# Antibody Fv variants against the ribonuclease 3 DRBM domain

The target was the DRBM domain of ribonuclease 3 from Symbiobacterium thermophilum.

Target sequence: DYKTQLQEQLQRQGAAAPQYRLLVEEGPAHLRRFQVGVYFEGRLLGTGWGRNKKEAEQEAARQALMPEHH

Starting Fv, with heavy (HC) and light (LC) chains each numbered sequentially: VH: QVQLVQSGAEVKKPGASVKVSCKASGYNFTIDWIHWVRQAPGQGLEWMGRINPLDGETKYAPRLQDRVTMTRDTSTSTVYMELSSLRSEDTAVYYCARDGYHGGKVTFDLAYWGQGTTVTVSS VL: DVVMTQSPLSLPVTLGQPASISCKSSQSLVPILGNIYLNWFQQRPGQSPRRLIYKVSTRASGVPDRFSGSGSGTDFTLKISRVEAEDVGVYYCMQGYGSLLTFGQGTRLEIK

A model of the two together, with the target as the first chain:
Amino acid sequence: DYKTQLQEQLQRQGAAAPQYRLLVEEGPAHLRRFQVGVYFEGRLLGTGWGRNKKEAEQEAARQALMPEHH
Amino acid sequence: QVQLVQSGAEVKKPGASVKVSCKASGYNFTIDWIHWVRQAPGQGLEWMGRINPLDGETKYAPRLQDRVTMTRDTSTSTVYMELSSLRSEDTAVYYCARDGYHGGKVTFDLAYWGQGTTVTVSS
Amino acid sequence: DVVMTQSPLSLPVTLGQPASISCKSSQSLVPILGNIYLNWFQQRPGQSPRRLIYKVSTRASGVPDRFSGSGSGTDFTLKISRVEAEDVGVYYCMQGYGSLLTFGQGTRLEIK
């Protein structure tokens, strides 16, 4: 579970928890998609898309955990 | 392309208030915080605070928290910084700035800056 | 919270020679998910600041490769391998740990 992984890694930095915020909700009901951002101490760590908010949150956490690409 | 366009120069008397605007374009306005940074003549950069355009949440520098208010209007993609009880020491260029964003990742760095708004406080 | 101290505050340099600017933090800048949030800005005369280097060593788009950054813990360095006339300006380091952002005092780079 990427959200749990992210929280555990960030807990080594302090007591604050990451916050997930809905950025975009779009599309017709049967193709609805959501973009969520994950934030730590006010800084956006990553974003993710999903078919529901929970899925988008997991993707945002996954993106935050990935190394930068070159 | 990300742009931050600020309102024009202001001349104010001590004790007055000033409200500076910063209009964002070229990105999802709600994706990250907008920061305010000021620079007195011949001096360095001083972070004043930040606002989350999504919900209006703010964090202010302790030295200014009693006098600064930041707000936003999502319908116009604009943030505002208001500084009250102006003193001559508040004469400065006021900048808005935003963090960078690449490939779904944030760079945590004031990547984009407005052009600055000169505020002059004189008697 | 975290105080950023730059040295030198004034840096006269001969064209074509290297320049080096130190930035020291009052607290160790501990990585968050492998990243150290220490950034450098350049402010040319009459202009807004622009991002030069972020996360210690990553050059921003459009920044020449003669600029490089390094460091960890409390000690960080910006280097210019060969100073050019367009490099005149003030350089600031900045950290974003904790709830506040703080800048160094600035280093004014001049051609002598």

All structures, and whether binding rose or fell, were computed predictions that no experiment checked.

## 1. HC N52L and LC I32Y

HC Asn52 grazed target Arg21, and LC Ile32 rested on target Phe40. The modelled interaction got stronger, making this candidate the running best. HC Leu52 lay against target Arg21 and Tyr39, while LC Tyr32 covered target Phe40 and Arg43 and hydrogen-bonded to Glu41. Fuller packing probably helped, though neither mutation was tested alone.

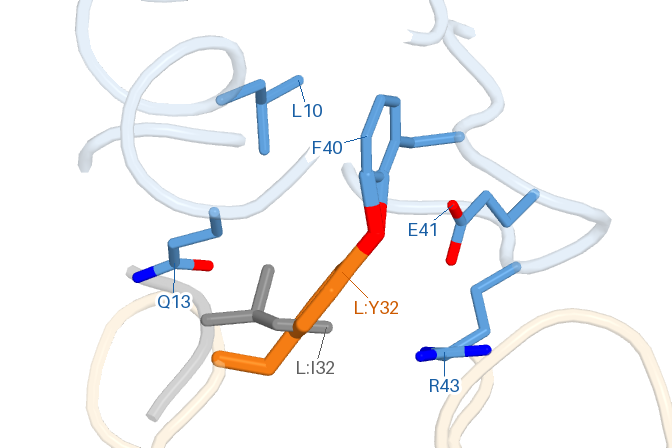
LC I32Y near target Phe40, Glu41 and Arg43, with the old side chain gray, the new one orange and target residues blue. Only one of the repeated predictions is pictured each time, with dashes for its possible hydrogen bonds; the text goes by what most predictions agree on, which may be fewer bonds.

## 2. HC E57Y and HC F108K

HC Glu57 formed a salt bridge with target Arg21, and HC Phe108 lay over target Gly42 and Arg43. The pair made the modelled interaction much weaker and was dropped. No reliable pose emerged. Removing a charge pair or placing lysine near arginine could each have been responsible.

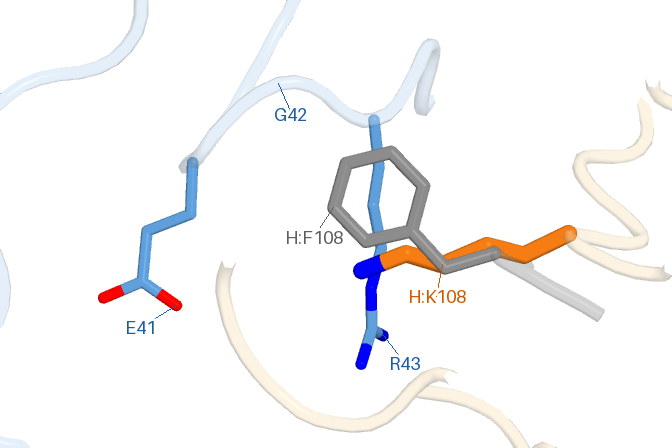
HC F108K with target Glu41, Gly42 and Arg43.

## 3. HC W33F

HC Trp33 sat against target Gly42 and hydrogen-bonded to its backbone. With phenylalanine, the modelled interaction weakened sharply, so tryptophan stayed. The complex could not be placed with confidence, possibly because the smaller ring lacks tryptophan's hydrogen-bond donor.

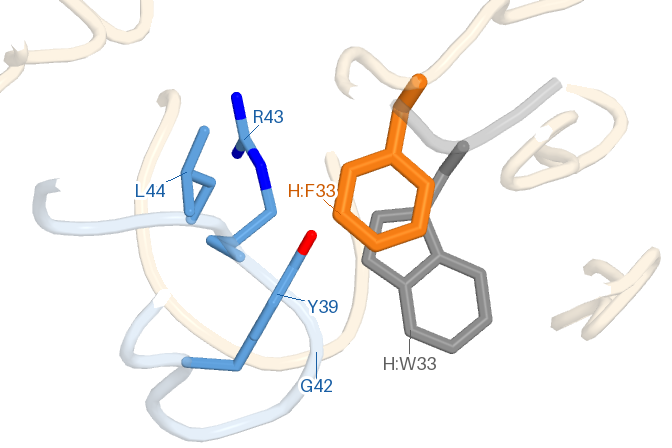
HC W33F beside target Tyr39, Gly42, Arg43 and Leu44.

## 4. HC D32V

HC Asp32 only brushed target Leu44. This candidate had a weaker modelled interaction and was set aside. Valine found no lasting contact, and although HC Asp99 gained a salt bridge with target Arg43, HC Gly104 and Lys105 lost hydrogen bonds to the target backbone. Valine's branching near the backbone may have shifted the loops.

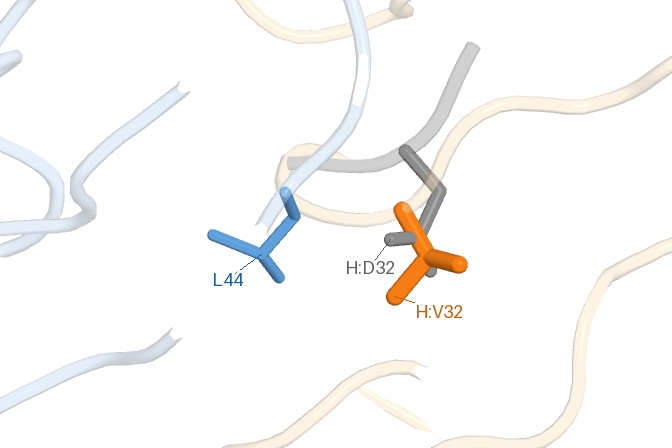
HC D32V and target Leu44.

## 5. LC G98T

LC Gly98 had marginal contact with target Glu41 and Arg43. The modelled interaction stayed about the same, as did the choice of running best. Threonine made no persistent contact, suggesting that it added little to the interface.

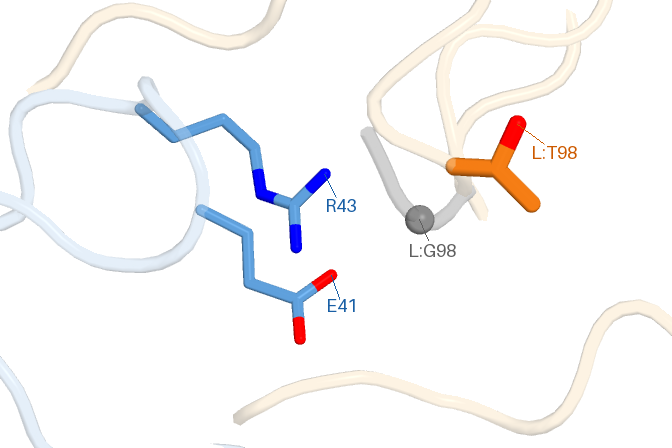
LC G98T with target Glu41 and Arg43.

## 6. LC L33F

LC Leu33 nestled against target Gln9, Leu10 and Leu45. Little changed in the strength of the modelled interaction, and leucine was retained. Phenylalanine touched the same residues, so this patch seemed to accept either hydrophobic side chain.

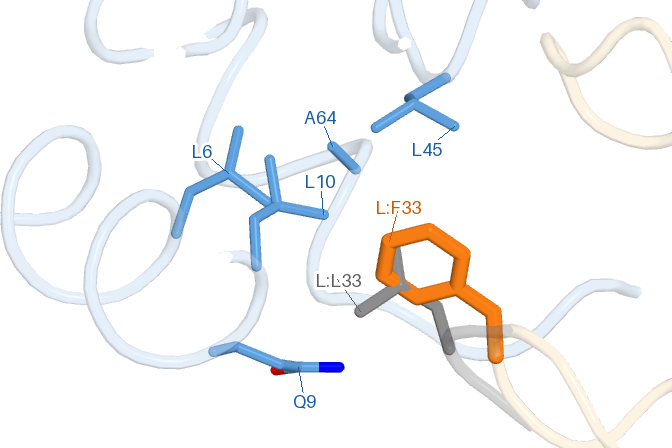
LC L33F near target Gln9, Leu10 and Leu45.

## 7. HC G104Y

HC Gly104 shared a backbone-to-backbone hydrogen bond with target Gly46. The modelled interaction became far weaker, and the mutation was discarded. There was no dependable pose to inspect, but a bulky ring probably did not fit where the backbones came so close.

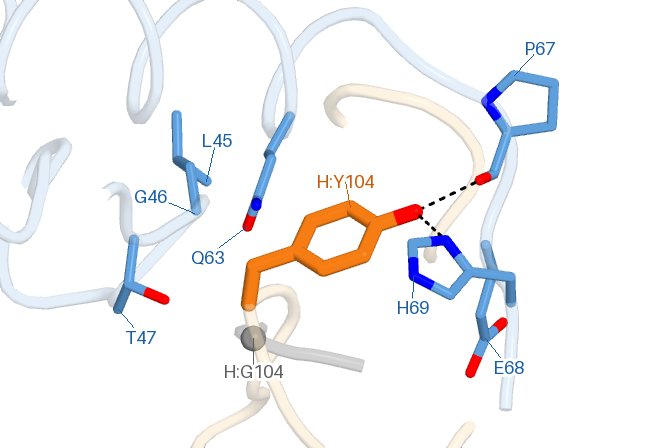
HC G104Y with target Leu45, Gly46, Thr47 and Gln63.

## 8. LC Y37E

LC Tyr37 leaned on target Arg43. Glutamate strengthened the modelled interaction and entered the running best. LC Glu37 formed a salt bridge with that arginine, and the complementary charge likely outweighed the hydrogen bonds lost elsewhere, to target Gly46 and Gln13.

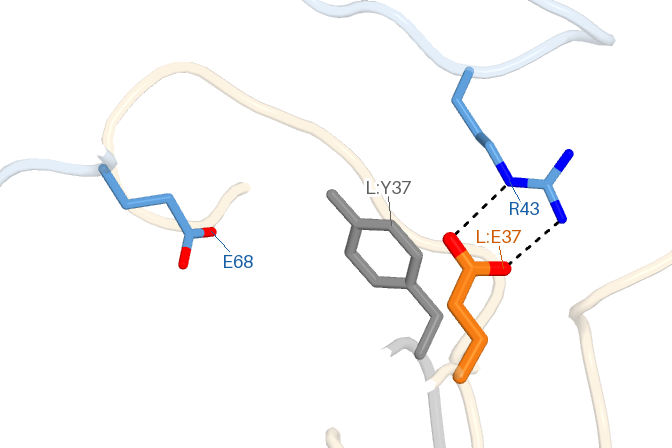
LC Y37E with target Arg43 and Glu68.

## 9. LC Y32I and LC G98T

LC Tyr32 lay against target Phe40 and Arg43 and hydrogen-bonded to the Phe40 backbone, while LC Gly98 skimmed target Arg43. A much weaker modelled interaction followed, and neither mutation was kept. LC Ile32 met target Gln13 instead, and LC Thr98 remained peripheral. Because G98T alone had been neutral in candidate 5, losing the tyrosine was the likelier cause.

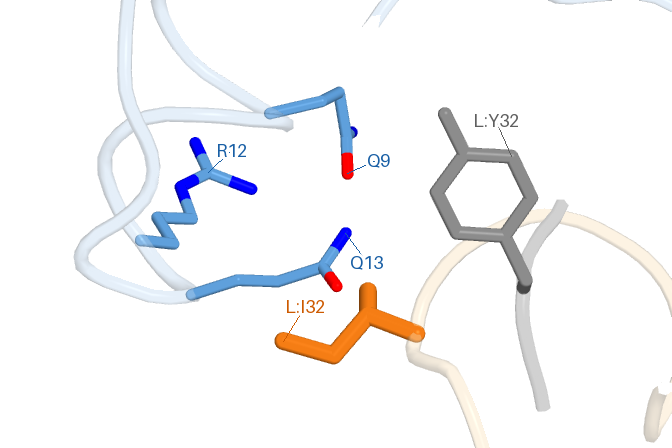
LC Y32I near target Gln9, Arg12 and Gln13, with the old binder laid onto the new pose.

## 10. HC L52K and LC E37Y

HC Leu52 contacted target Arg21 and Tyr39, and LC Glu37 paired with target Arg43. Together the mutations greatly weakened the modelled interaction, leaving candidate 8 the running best. HC Lys52 put a positive charge beside target Arg21, and LC Tyr37 touched target Arg43 without a salt bridge. Both repulsion and lost attraction may have contributed.

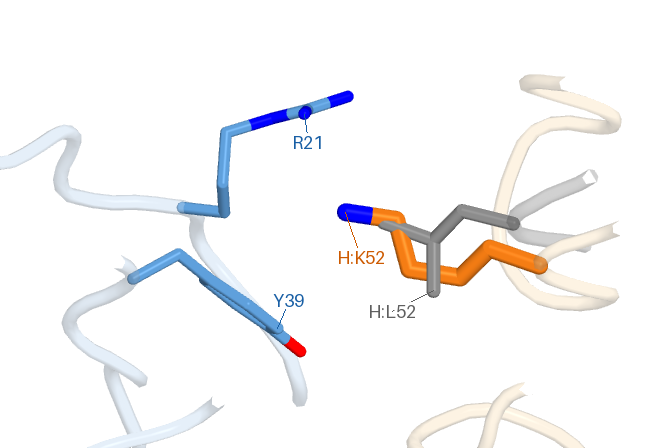
HC L52K beside target Arg21 and Tyr39.

## 11. HC F108S

HC Phe108 covered target Gly42 and Arg43. Serine left the modelled interaction far weaker and was not adopted. No trustworthy pose was obtained, as in candidate 2, which also lacked this ring. The broad aromatic surface probably anchored this part of the interface.

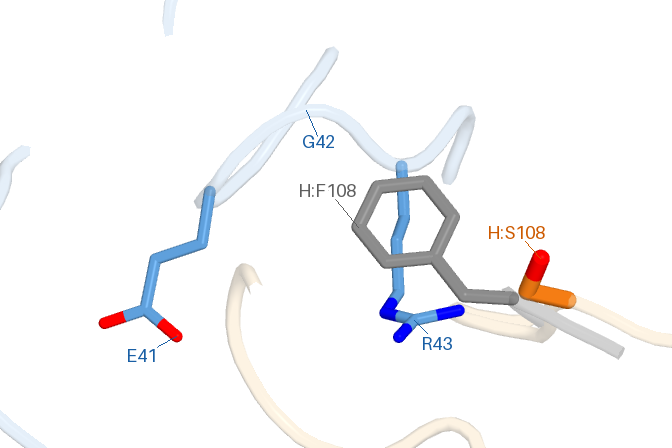
HC F108S with target Glu41, Gly42 and Arg43.

## 12. LC Y97W

LC Tyr97 hydrogen-bonded to target Arg43 through its own backbone. The modelled interaction was essentially unchanged, so tyrosine remained. Tryptophan only grazed the arginine, which suggested that the bond was dispensable.

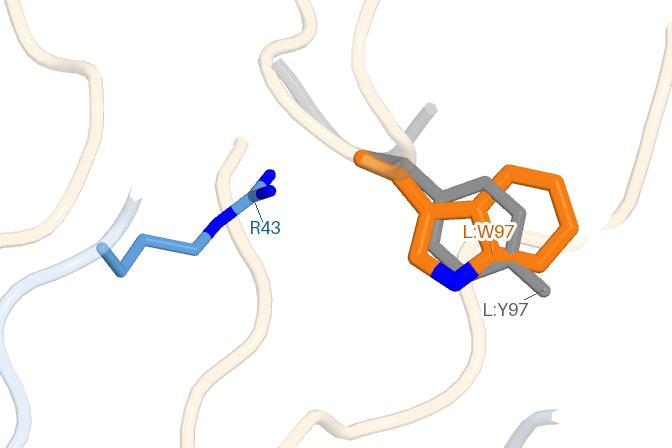
LC Y97W and target Arg43.

## 13. HC D32L

In the running best, HC Asp32 had no stable target contact. The modelled interaction grew stronger with leucine, which was carried forward. HC Leu32 itself scarcely reached target Leu44, but neighbouring HC Ile31 now settled against it. The benefit may have been indirect, and the contacts did not fully explain why leucine helped where valine had hurt in an earlier background.

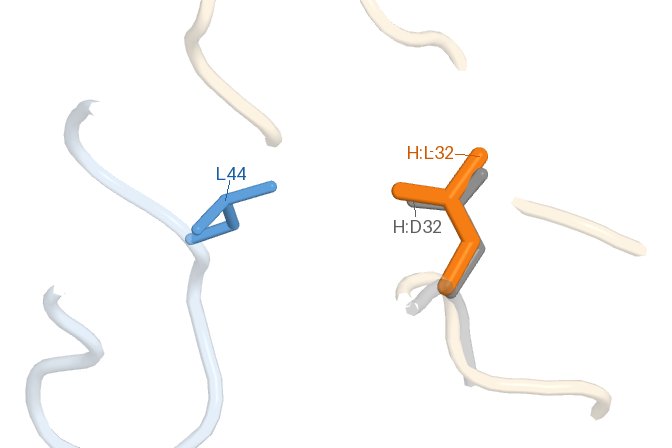
HC D32L and target Leu44.

## 14. HC V106S

HC Val106 pressed against target Leu44, and their backbones were hydrogen-bonded. The modelled interaction held roughly steady, and valine stayed. Serine gave up the packing but preserved the backbone bond, which was probably the more important contact.

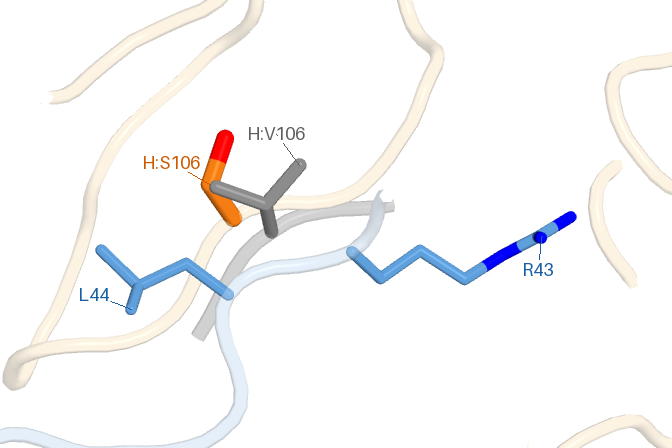
HC V106S near target Arg43 and Leu44.

## 15. LC E37Y

LC Glu37 lay along target Arg43 and formed a salt bridge with it. Restoring tyrosine made the modelled interaction weaker, so glutamate was kept. The ring still touched the arginine but offered no opposite charge, supporting the inference from candidate 8 that the salt bridge mattered.

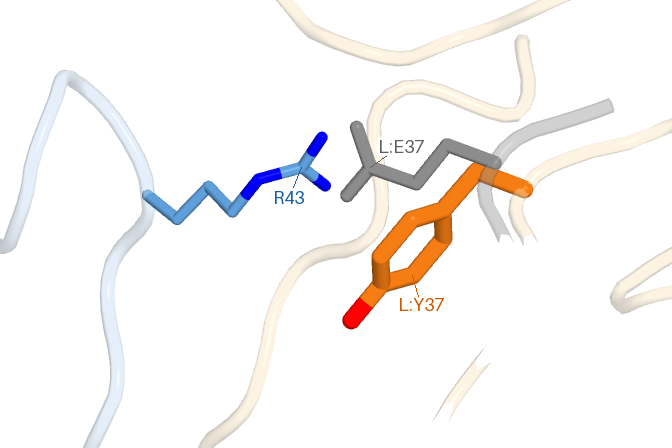
LC E37Y and target Arg43.

## The final design

Candidate 13 was the best overall, carrying HC D32L, HC N52L, LC I32Y and LC Y37E. Its modelled interaction was much stronger than that of the starting Fv, and its interface was confidently predicted.

Final sequence: VH: QVQLVQSGAEVKKPGASVKVSCKASGYNFTILWIHWVRQAPGQGLEWMGRILPLDGETKYAPRLQDRVTMTRDTSTSTVYMELSSLRSEDTAVYYCARDGYHGGKVTFDLAYWGQGTTVTVSS VL: DVVMTQSPLSLPVTLGQPASISCKSSQSLVPYLGNIELNWFQQRPGQSPRRLIYKVSTRASGVPDRFSGSGSGTDFTLKISRVEAEDVGVYYCMQGYGSLLTFGQGTRLEIK

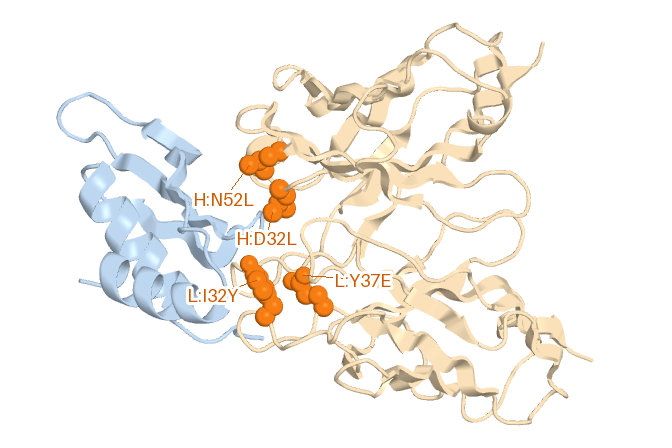
The whole final complex, with the target pale blue, the binder pale orange and side chains that differ from the start as orange spheres.

## What the predictions favored

The predictions favored acidic partners for the target's arginines: HC Asp55 and Glu57 for Arg21, and LC Glu37 for Arg43. They also favored aromatic side chains around target Phe40 to Arg43, namely HC Trp33, HC Phe108 and LC Tyr32, with the tryptophan and tyrosine adding hydrogen bonds.

HC Gly104 to Val106 hydrogen-bonded to the backbone of the target strand from Leu44 to Gly46, with glycine preferred at HC 104 and either valine or serine accepted at HC 106. Leucine was preferred at HC 32 and supplied packing at HC 52. LC 33, 97 and 98 tolerated the substitutions tried, without gain.

The models argued against shrinking or removing the key aromatic rings, adding bulk at HC 104 and placing valine at HC 32. Giving up the salt bridge to target Arg43 was also disfavored. So were lysine near either target arginine and the loss of HC Glu57, although that evidence came only from paired mutations.